Engineer: The target is a phage tail protein from an unclassified Sphingomonas, possibly just one domain of it: MTKTIYSIGCVHVETGKSLPPTLTITADGIVESGGWTNPTLSKHIYITPPEDGVQGYDFVADEPDGMVIQVLTPVKTTYTDRQEDWVTAVAIHSATNTVTVTLAVSVTVP

The starting nanobody, numbered sequentially along its chain: QVQLQESGGGLVQAGGSLRLSCAASGSVSSIDYMGWYRQAPGKQREFVAISQGSWTPYAGSVKGRFTISRDNAKNTVYLQMNSLEPEDTAVYYCNVIKDYTHYWGQGTQVTVSA

This is the structural model for those sequences.
Amino acid sequence: MTKTIYSIGCVHVETGKSLPPTLTITADGIVESGGWTNPTLSKHIYITPPEDGVQGYDFVADEPDGMVIQVLTPVKTTYTDRQEDWVTAVAIHSATNTVTVTLAVSVTVP
Amino acid sequence: QVQLQESGGGLVQAGGSLRLSCAASGSVSSIDYMGWYRQAPGKQREFVAISQGSWTPYAGSVKGRFTISRDNAKNTVYLQMNSLEPEDTAVYYCNVIKDYTHYWGQGTQVTVSA
Repeated sequence: MTKTIYSIGCVHVETGKSLPPTLTITADGIVESGGWTNPTLSKHIYITPPEDGVQGYDFVADEPDGMVIQVLTPVKTTYTDRQEDWVTAVAIHSATNTVTVTLAVSVTVP
Repeated sequence: QVQLQESGGGLVQAGGSLRLSCAASGSVSSIDYMGWYRQAPGKQREFVAISQGSWTPYAGSVKGRFTISRDNAKNTVYLQMNSLEPEDTAVYYCNVIKDYTHYWGQGTQVTVSA
């Protein structure tokens, strides 16, 4: 069963200058036991672009099935997405916190 | 297959310091996390600290007293433990996470006497 992870640790975002532009998001977080698999970001979908320019994601993973060691466990994901033209920041959500990263302004080459 | 070798445990008086080391060998390319957990008698194993690049979360009970560091060239993680308290007495386990799998060391005993 895919669930939102417990908390977000660190989020880094790298923008690519390809056509179309890309985002590479590297995130670390915590789950409450061992045995979680397939950590990834679940992108929020919008009817219209948010006014604040923030693209949301949930940091999710598949919860364990059966007996697992009950220790706080780090997880990581690297997720590549296309940068929609309205996006100025990304927000990564967990069960307990949200980390928002404002994207750097790129130098435009004519 | 990752093999872990801890060292540095022992007996120390309260207020003292110890430094734990753990070297990883075997299939050590692309290790995601290296860290330390501990287990006191009659308690569940608990998180102490983890190192991943600049992200080094600590358990609240050790924050400010313990420092984790990592030498990626040697695939070795260290735990500097300062201002030790009797409540820090436990078996300390090195942990490596690779491909969603926990690898554990055999543990090293740390005993802090009053």

Analyst: Every structure and binding effect here is computed, not measured.

Engineer: What does I97A do? The nanobody's Ile97, in CDR3, rests against the target's Pro74.

Analyst: The mutant ranks far worse than the starting design, and no reliable bound pose emerges. Alanine is probably too short to cover the nonpolar proline ring.

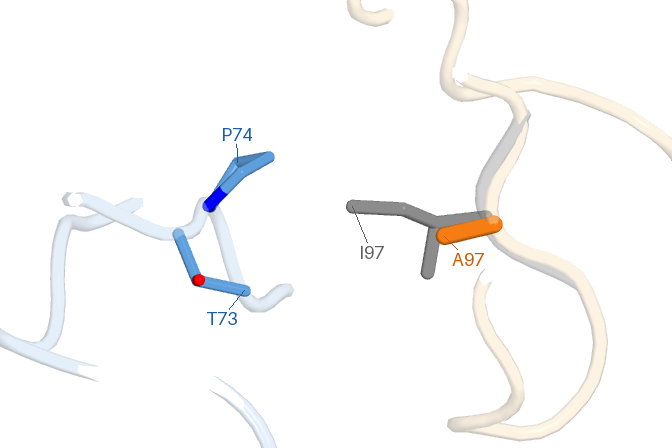
I97A beside Thr73 and Pro74, with the old side chain gray, the new one orange and target residues blue. The close-ups each come from a single predicted structure, whose polar contacts are dashed; the text counts only contacts that most of the models share.

Engineer: And G53E? Gly53, in CDR2, has no consistent contact with the target.

Analyst: Predicted affinity increases, making this the best design so far. Glu53 has no consistent contact either, and the nanobody's Asp32 loses its salt bridge to the target's Lys76, so the contacts don't explain the gain.

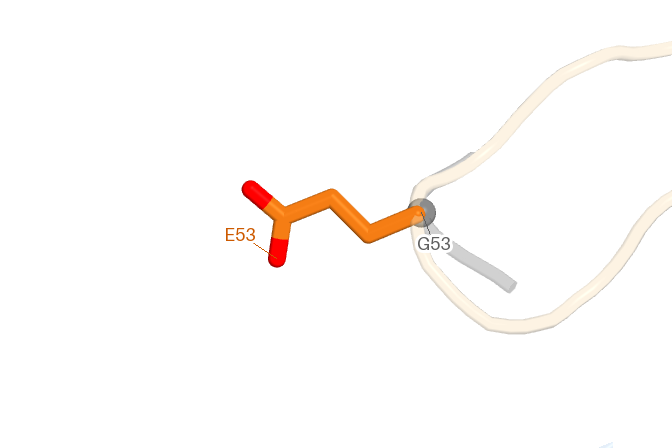
G53E, with no target residue close enough to be drawn.

Engineer: With Glu53 kept, what about W55Q+H102V? Trp55 in CDR2 lies across the target's Gly9, Cys10, Asp28, Gly29, Ile30 and Pro74. His102 in CDR3 touches and hydrogen-bonds to its Thr73.

Analyst: The pair is predicted to weaken binding greatly, leaving no dependable pose. Losing either the broad ring or the hydrogen bond could be responsible.

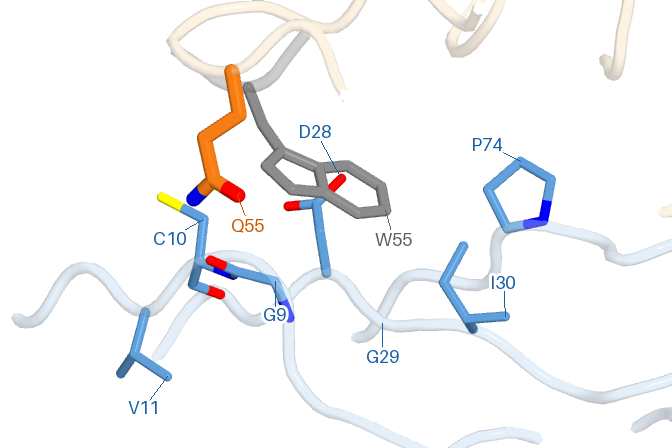
W55Q near target Gly9, Cys10, Gly29 and Ile30.

Engineer: How about Q52N+W55I? It replaces the same tryptophan, plus Gln52 in CDR2, which only grazes the target's Asp28 and Lys76.

Analyst: It ranks far below the best design so far, with no trustworthy placement. I suspect the tryptophan, given its wider contact, but the two mutations aren't separated.

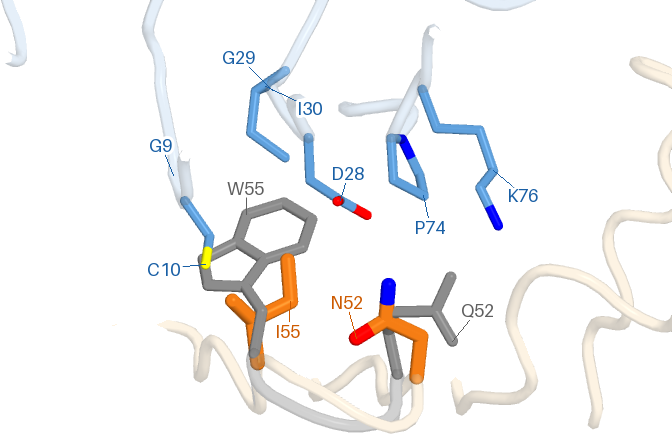
Q52N+W55I near target Asp28, Gly29, Ile30 and Lys76.

Engineer: What happens with Y100V? Tyr100, in CDR3, leans on the target's loop residues Thr37 and Pro39.

Analyst: Predicted affinity is essentially unchanged, so tyrosine stays. Val100 touches only Pro39, which suggests that a small nonpolar contact there is enough.

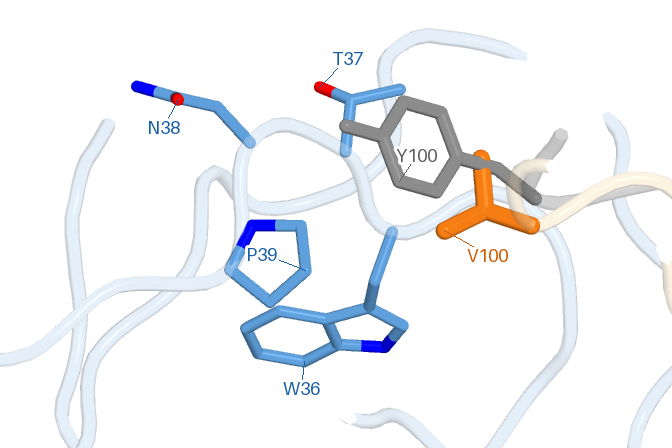
Y100V beside target Thr37 and Pro39.

Engineer: What about D32N+Y33N, in CDR1? Asp32 touches the target's Lys76. Tyr33 sits against its Asp28, Pro74, Val75 and Lys76, hydrogen-bonding to Asp28 and to the backbone of Val75 and Lys76.

Analyst: Predicted affinity decreases sharply, and the pose becomes uncertain. Asparagine probably can't cover the strand as tyrosine does, though removing Asp32's charge may also contribute.

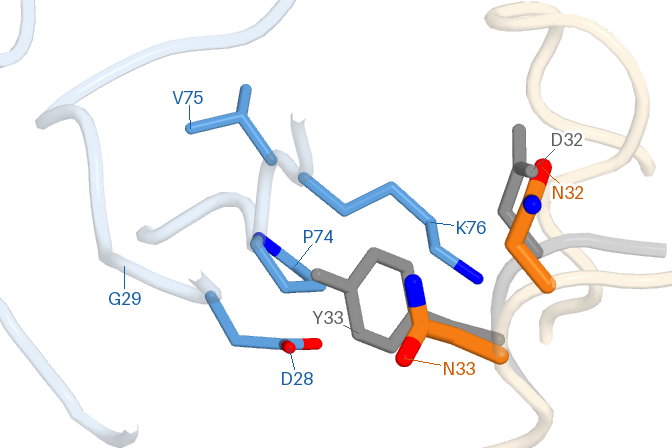
D32N+Y33N beside target Asp28, Pro74, Val75 and Lys76.

Engineer: And Y33Q alone, leaving Asp32 in place?

Analyst: That ranks far worse, without a credible pose. Glutamine can form hydrogen bonds, so polar groups alone apparently can't replace the ring.

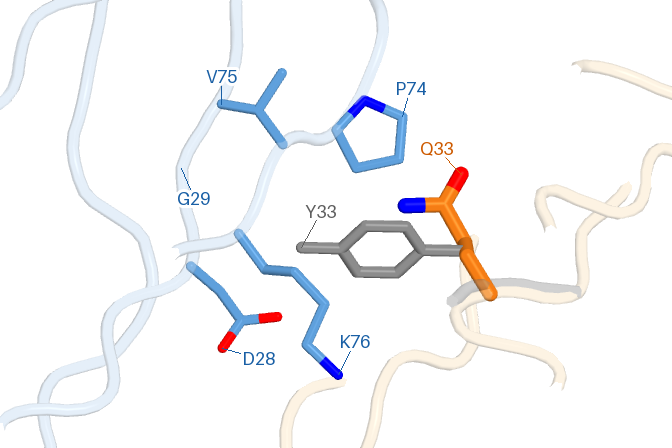
Y33Q beside target Asp28 and Pro74 to Lys76.

Engineer: Y33G removes that side chain altogether. How does it fare?

Analyst: It is predicted to diminish binding severely, and no clear binding mode remains. Glycine likely leaves the target's Pro74 to Lys76 stretch uncovered and loosens CDR1.

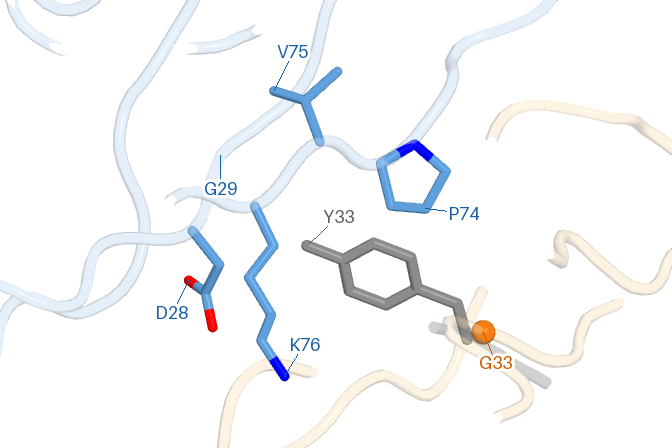
Y33G near target Pro74, Val75 and Lys76.

Engineer: What does W55L do by itself, where tryptophan covers the patch around the target's Gly9 and Gly29?

Analyst: The mutant ranks far worse and has no reliable pose. Glycines lack side chains, so they offer a flat surface that plausibly suits a broad ring better than branched leucine. That fits the glutamine and isoleucine mutants too.

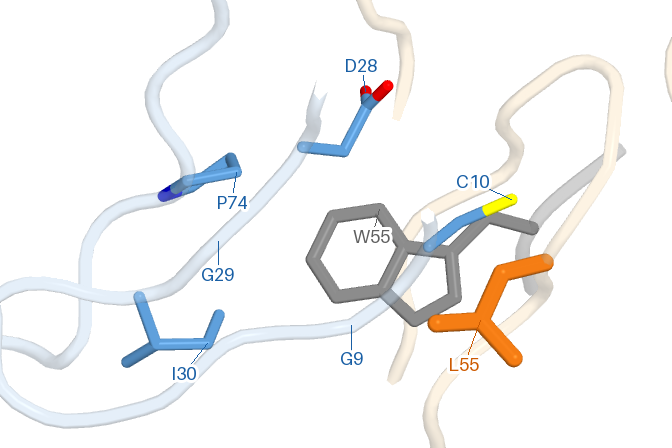
W55L near target Gly9, Cys10, Gly29 and Ile30.

Engineer: And I50L? Ile50, in CDR2, presses against the target's Pro74.

Analyst: Predicted affinity falls steeply, with no convincing pose. The two residues are the same size but branch differently, so leucine may crowd the proline or neighboring nanobody side chains.

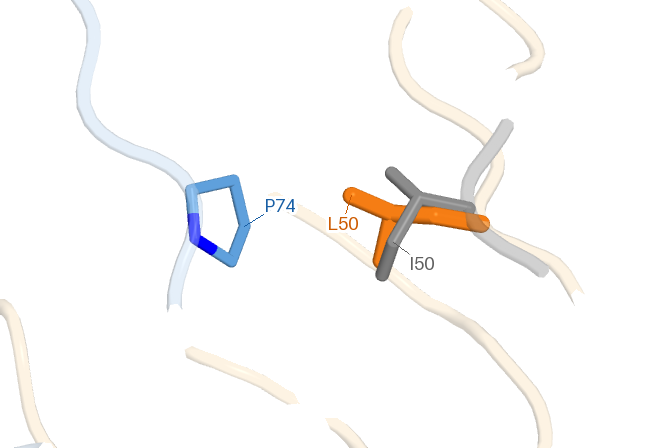
I50L beside target Pro74.

Engineer: What about I50L+H102R, which also replaces the histidine bonded to the target's Thr73?

Analyst: It too ranks far worse than the best design so far, with its placement unresolved. I50L does that alone, so we learn only that arginine doesn't rescue it.

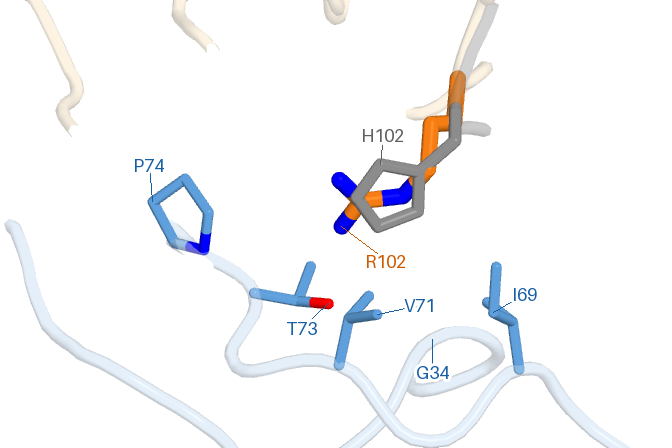
H102R near target Ile69, Val71 and Thr73.

Engineer: How does Y33K fare? It replaces the tyrosine lying between the target's Asp28 and Lys76.

Analyst: It is predicted to weaken binding drastically, and no firm pose appears. Lysine could in principle pair with Asp28, but like asparagine, glutamine and glycine, it lacks the flat face this spot seems to need.

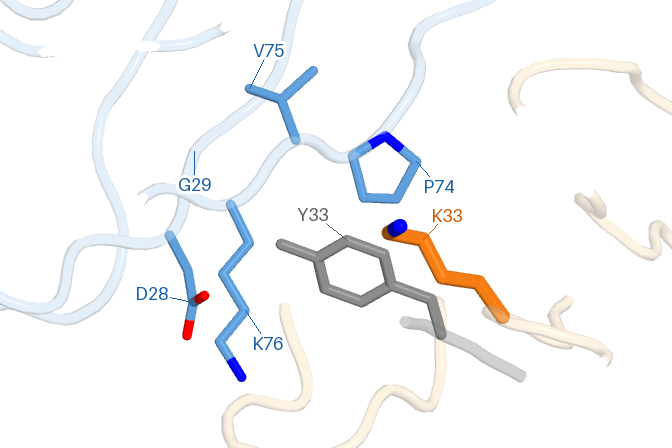
Y33K near target Asp28, Pro74 and Lys76.

Engineer: And V28I+S54R? The nanobody's Val28, in CDR1, has no regular target contact, while Ser54 in CDR2 just brushes the target's Cys10.

Analyst: The pair is predicted to boost binding and becomes the best design so far. Ile28 still has no regular contact, but Arg54 lies against the target's His12. Its longer reach may extend the interface, though neither mutation is tested alone.

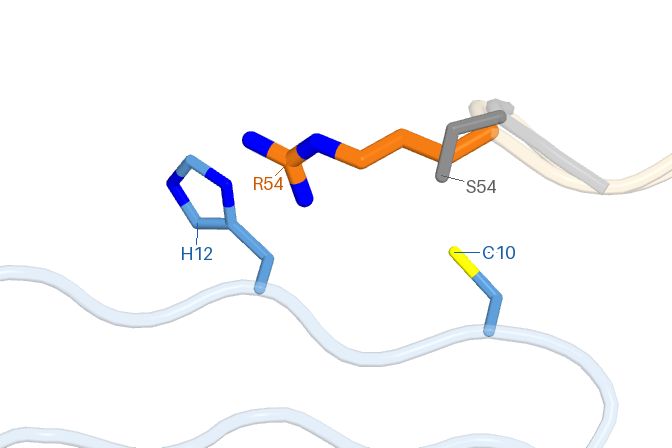
S54R near target Cys10 and His12.

Engineer: Building on that, what about Y33F+I50S? Tyr33 now touches the target's Pro74, Val75 and Lys76, and hydrogen-bonds to Asp28 and the Val75 backbone. Ile50 touches Pro74.

Analyst: This mutant ranks better, and both mutations join the best design so far. Phe33 lies on the same three residues without either hydrogen bond, suggesting the ring matters more than the hydroxyl. Ser50 only skims Pro74, and the nanobody's Trp55 loses contact with that proline. Meanwhile, its Asp32 gains a backbone hydrogen bond to the target's Lys76, and its framework Phe47 meets the target's Leu72.

Small serine may let the surfaces settle differently where leucine seemed to crowd them, but neither mutation can take the credit alone.

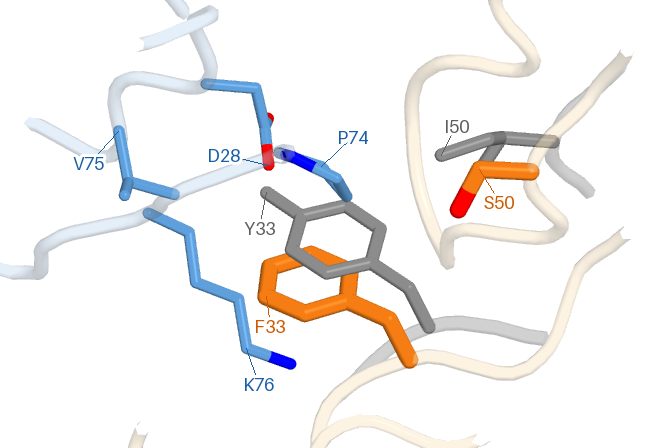
Y33F+I50S beside target Asp28, Pro74, Val75 and Lys76.

Engineer: From there, what does F33L+I97Y do? Both old residues touch the target's Pro74, and Phe33 also covers Val75 and Lys76.

Analyst: Predicted affinity decreases markedly, with no dependable pose. Leucine gives up the ring, while tyrosine may be too bulky beside the proline. Either could account for it.

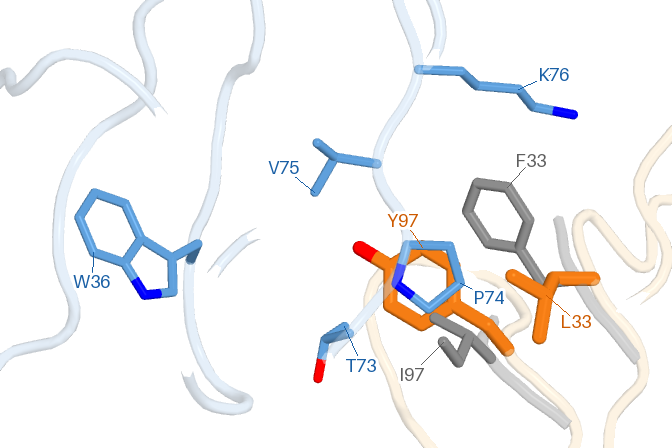
F33L+I97Y near target Thr73, Pro74, Val75 and Lys76.

Engineer: And Y100R, at the tyrosine resting on the target's Thr37 and Pro39?

Analyst: It ranks far worse, and the pose is no longer reliable. Since valine was tolerated in an earlier design, the likely problem is a long, charged side chain at a contact that prefers a nonpolar surface.

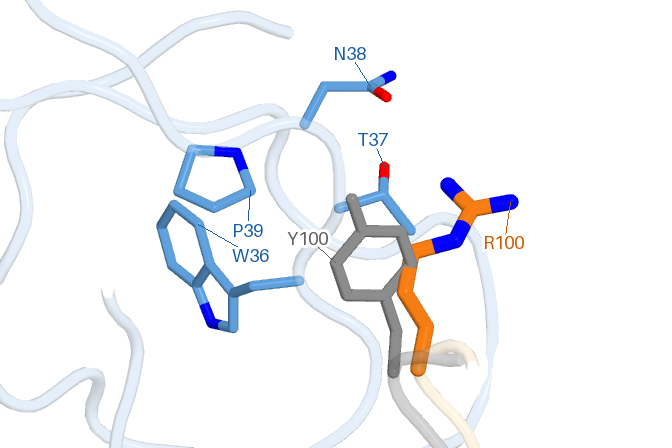
Y100R near target Thr37 and Pro39.

Engineer: Which design is best overall?

Analyst: The one carrying V28I+Y33F+I50S+G53E+S54R: QVQLQESGGGLVQAGGSLRLSCAASGSISSIDFMGWYRQAPGKQREFVASSQERWTPYAGSVKGRFTISRDNAKNTVYLQMNSLEPEDTAVYYCNVIKDYTHYWGQGTQVTVSA

It ranks far better than the start, and its interface is predicted with confidence. In this model, the nanobody's Arg54 rests on the target's Thr26 rather than His12, so its exact partner is uncertain.

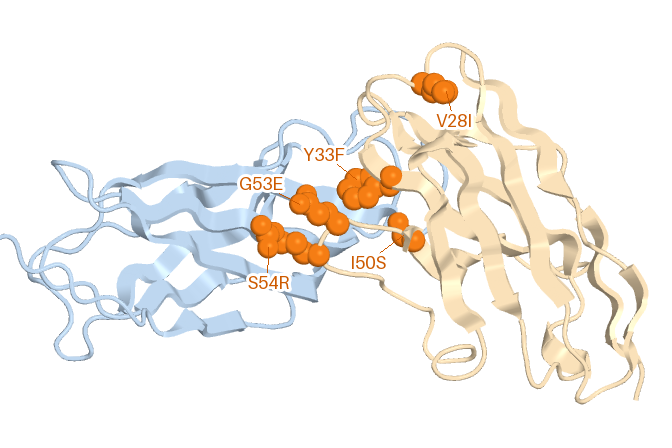
The final complex, with the target pale blue, the nanobody pale orange and side chains that differ from the start as orange spheres.

Engineer: What does this target want from a binder?

Analyst: The predictions favor well-fitted, mostly nonpolar cover for its strands. That means an aromatic ring at nanobody position 33 over the target's Pro74 to Lys76, tryptophan at 55 over its Gly9 and Gly29 patch, and isoleucine at 97 against Pro74. Position 100 accepts tyrosine or valine beside the target's Pro39.

The nanobody's His102 bonds to the target's Thr73, and framework Tyr37, Arg45, Phe47 and Trp104 line its Ile69 to Leu72 loop, though none is changed in isolation. Glu53 is favored for unclear reasons, while Ser50 is supported only alongside Phe33, and Arg54 only alongside the nanobody's Ile28.

The predictions argue against giving up the rings at 33 and 55, and against alanine at 97, leucine at 50 and arginine at 100.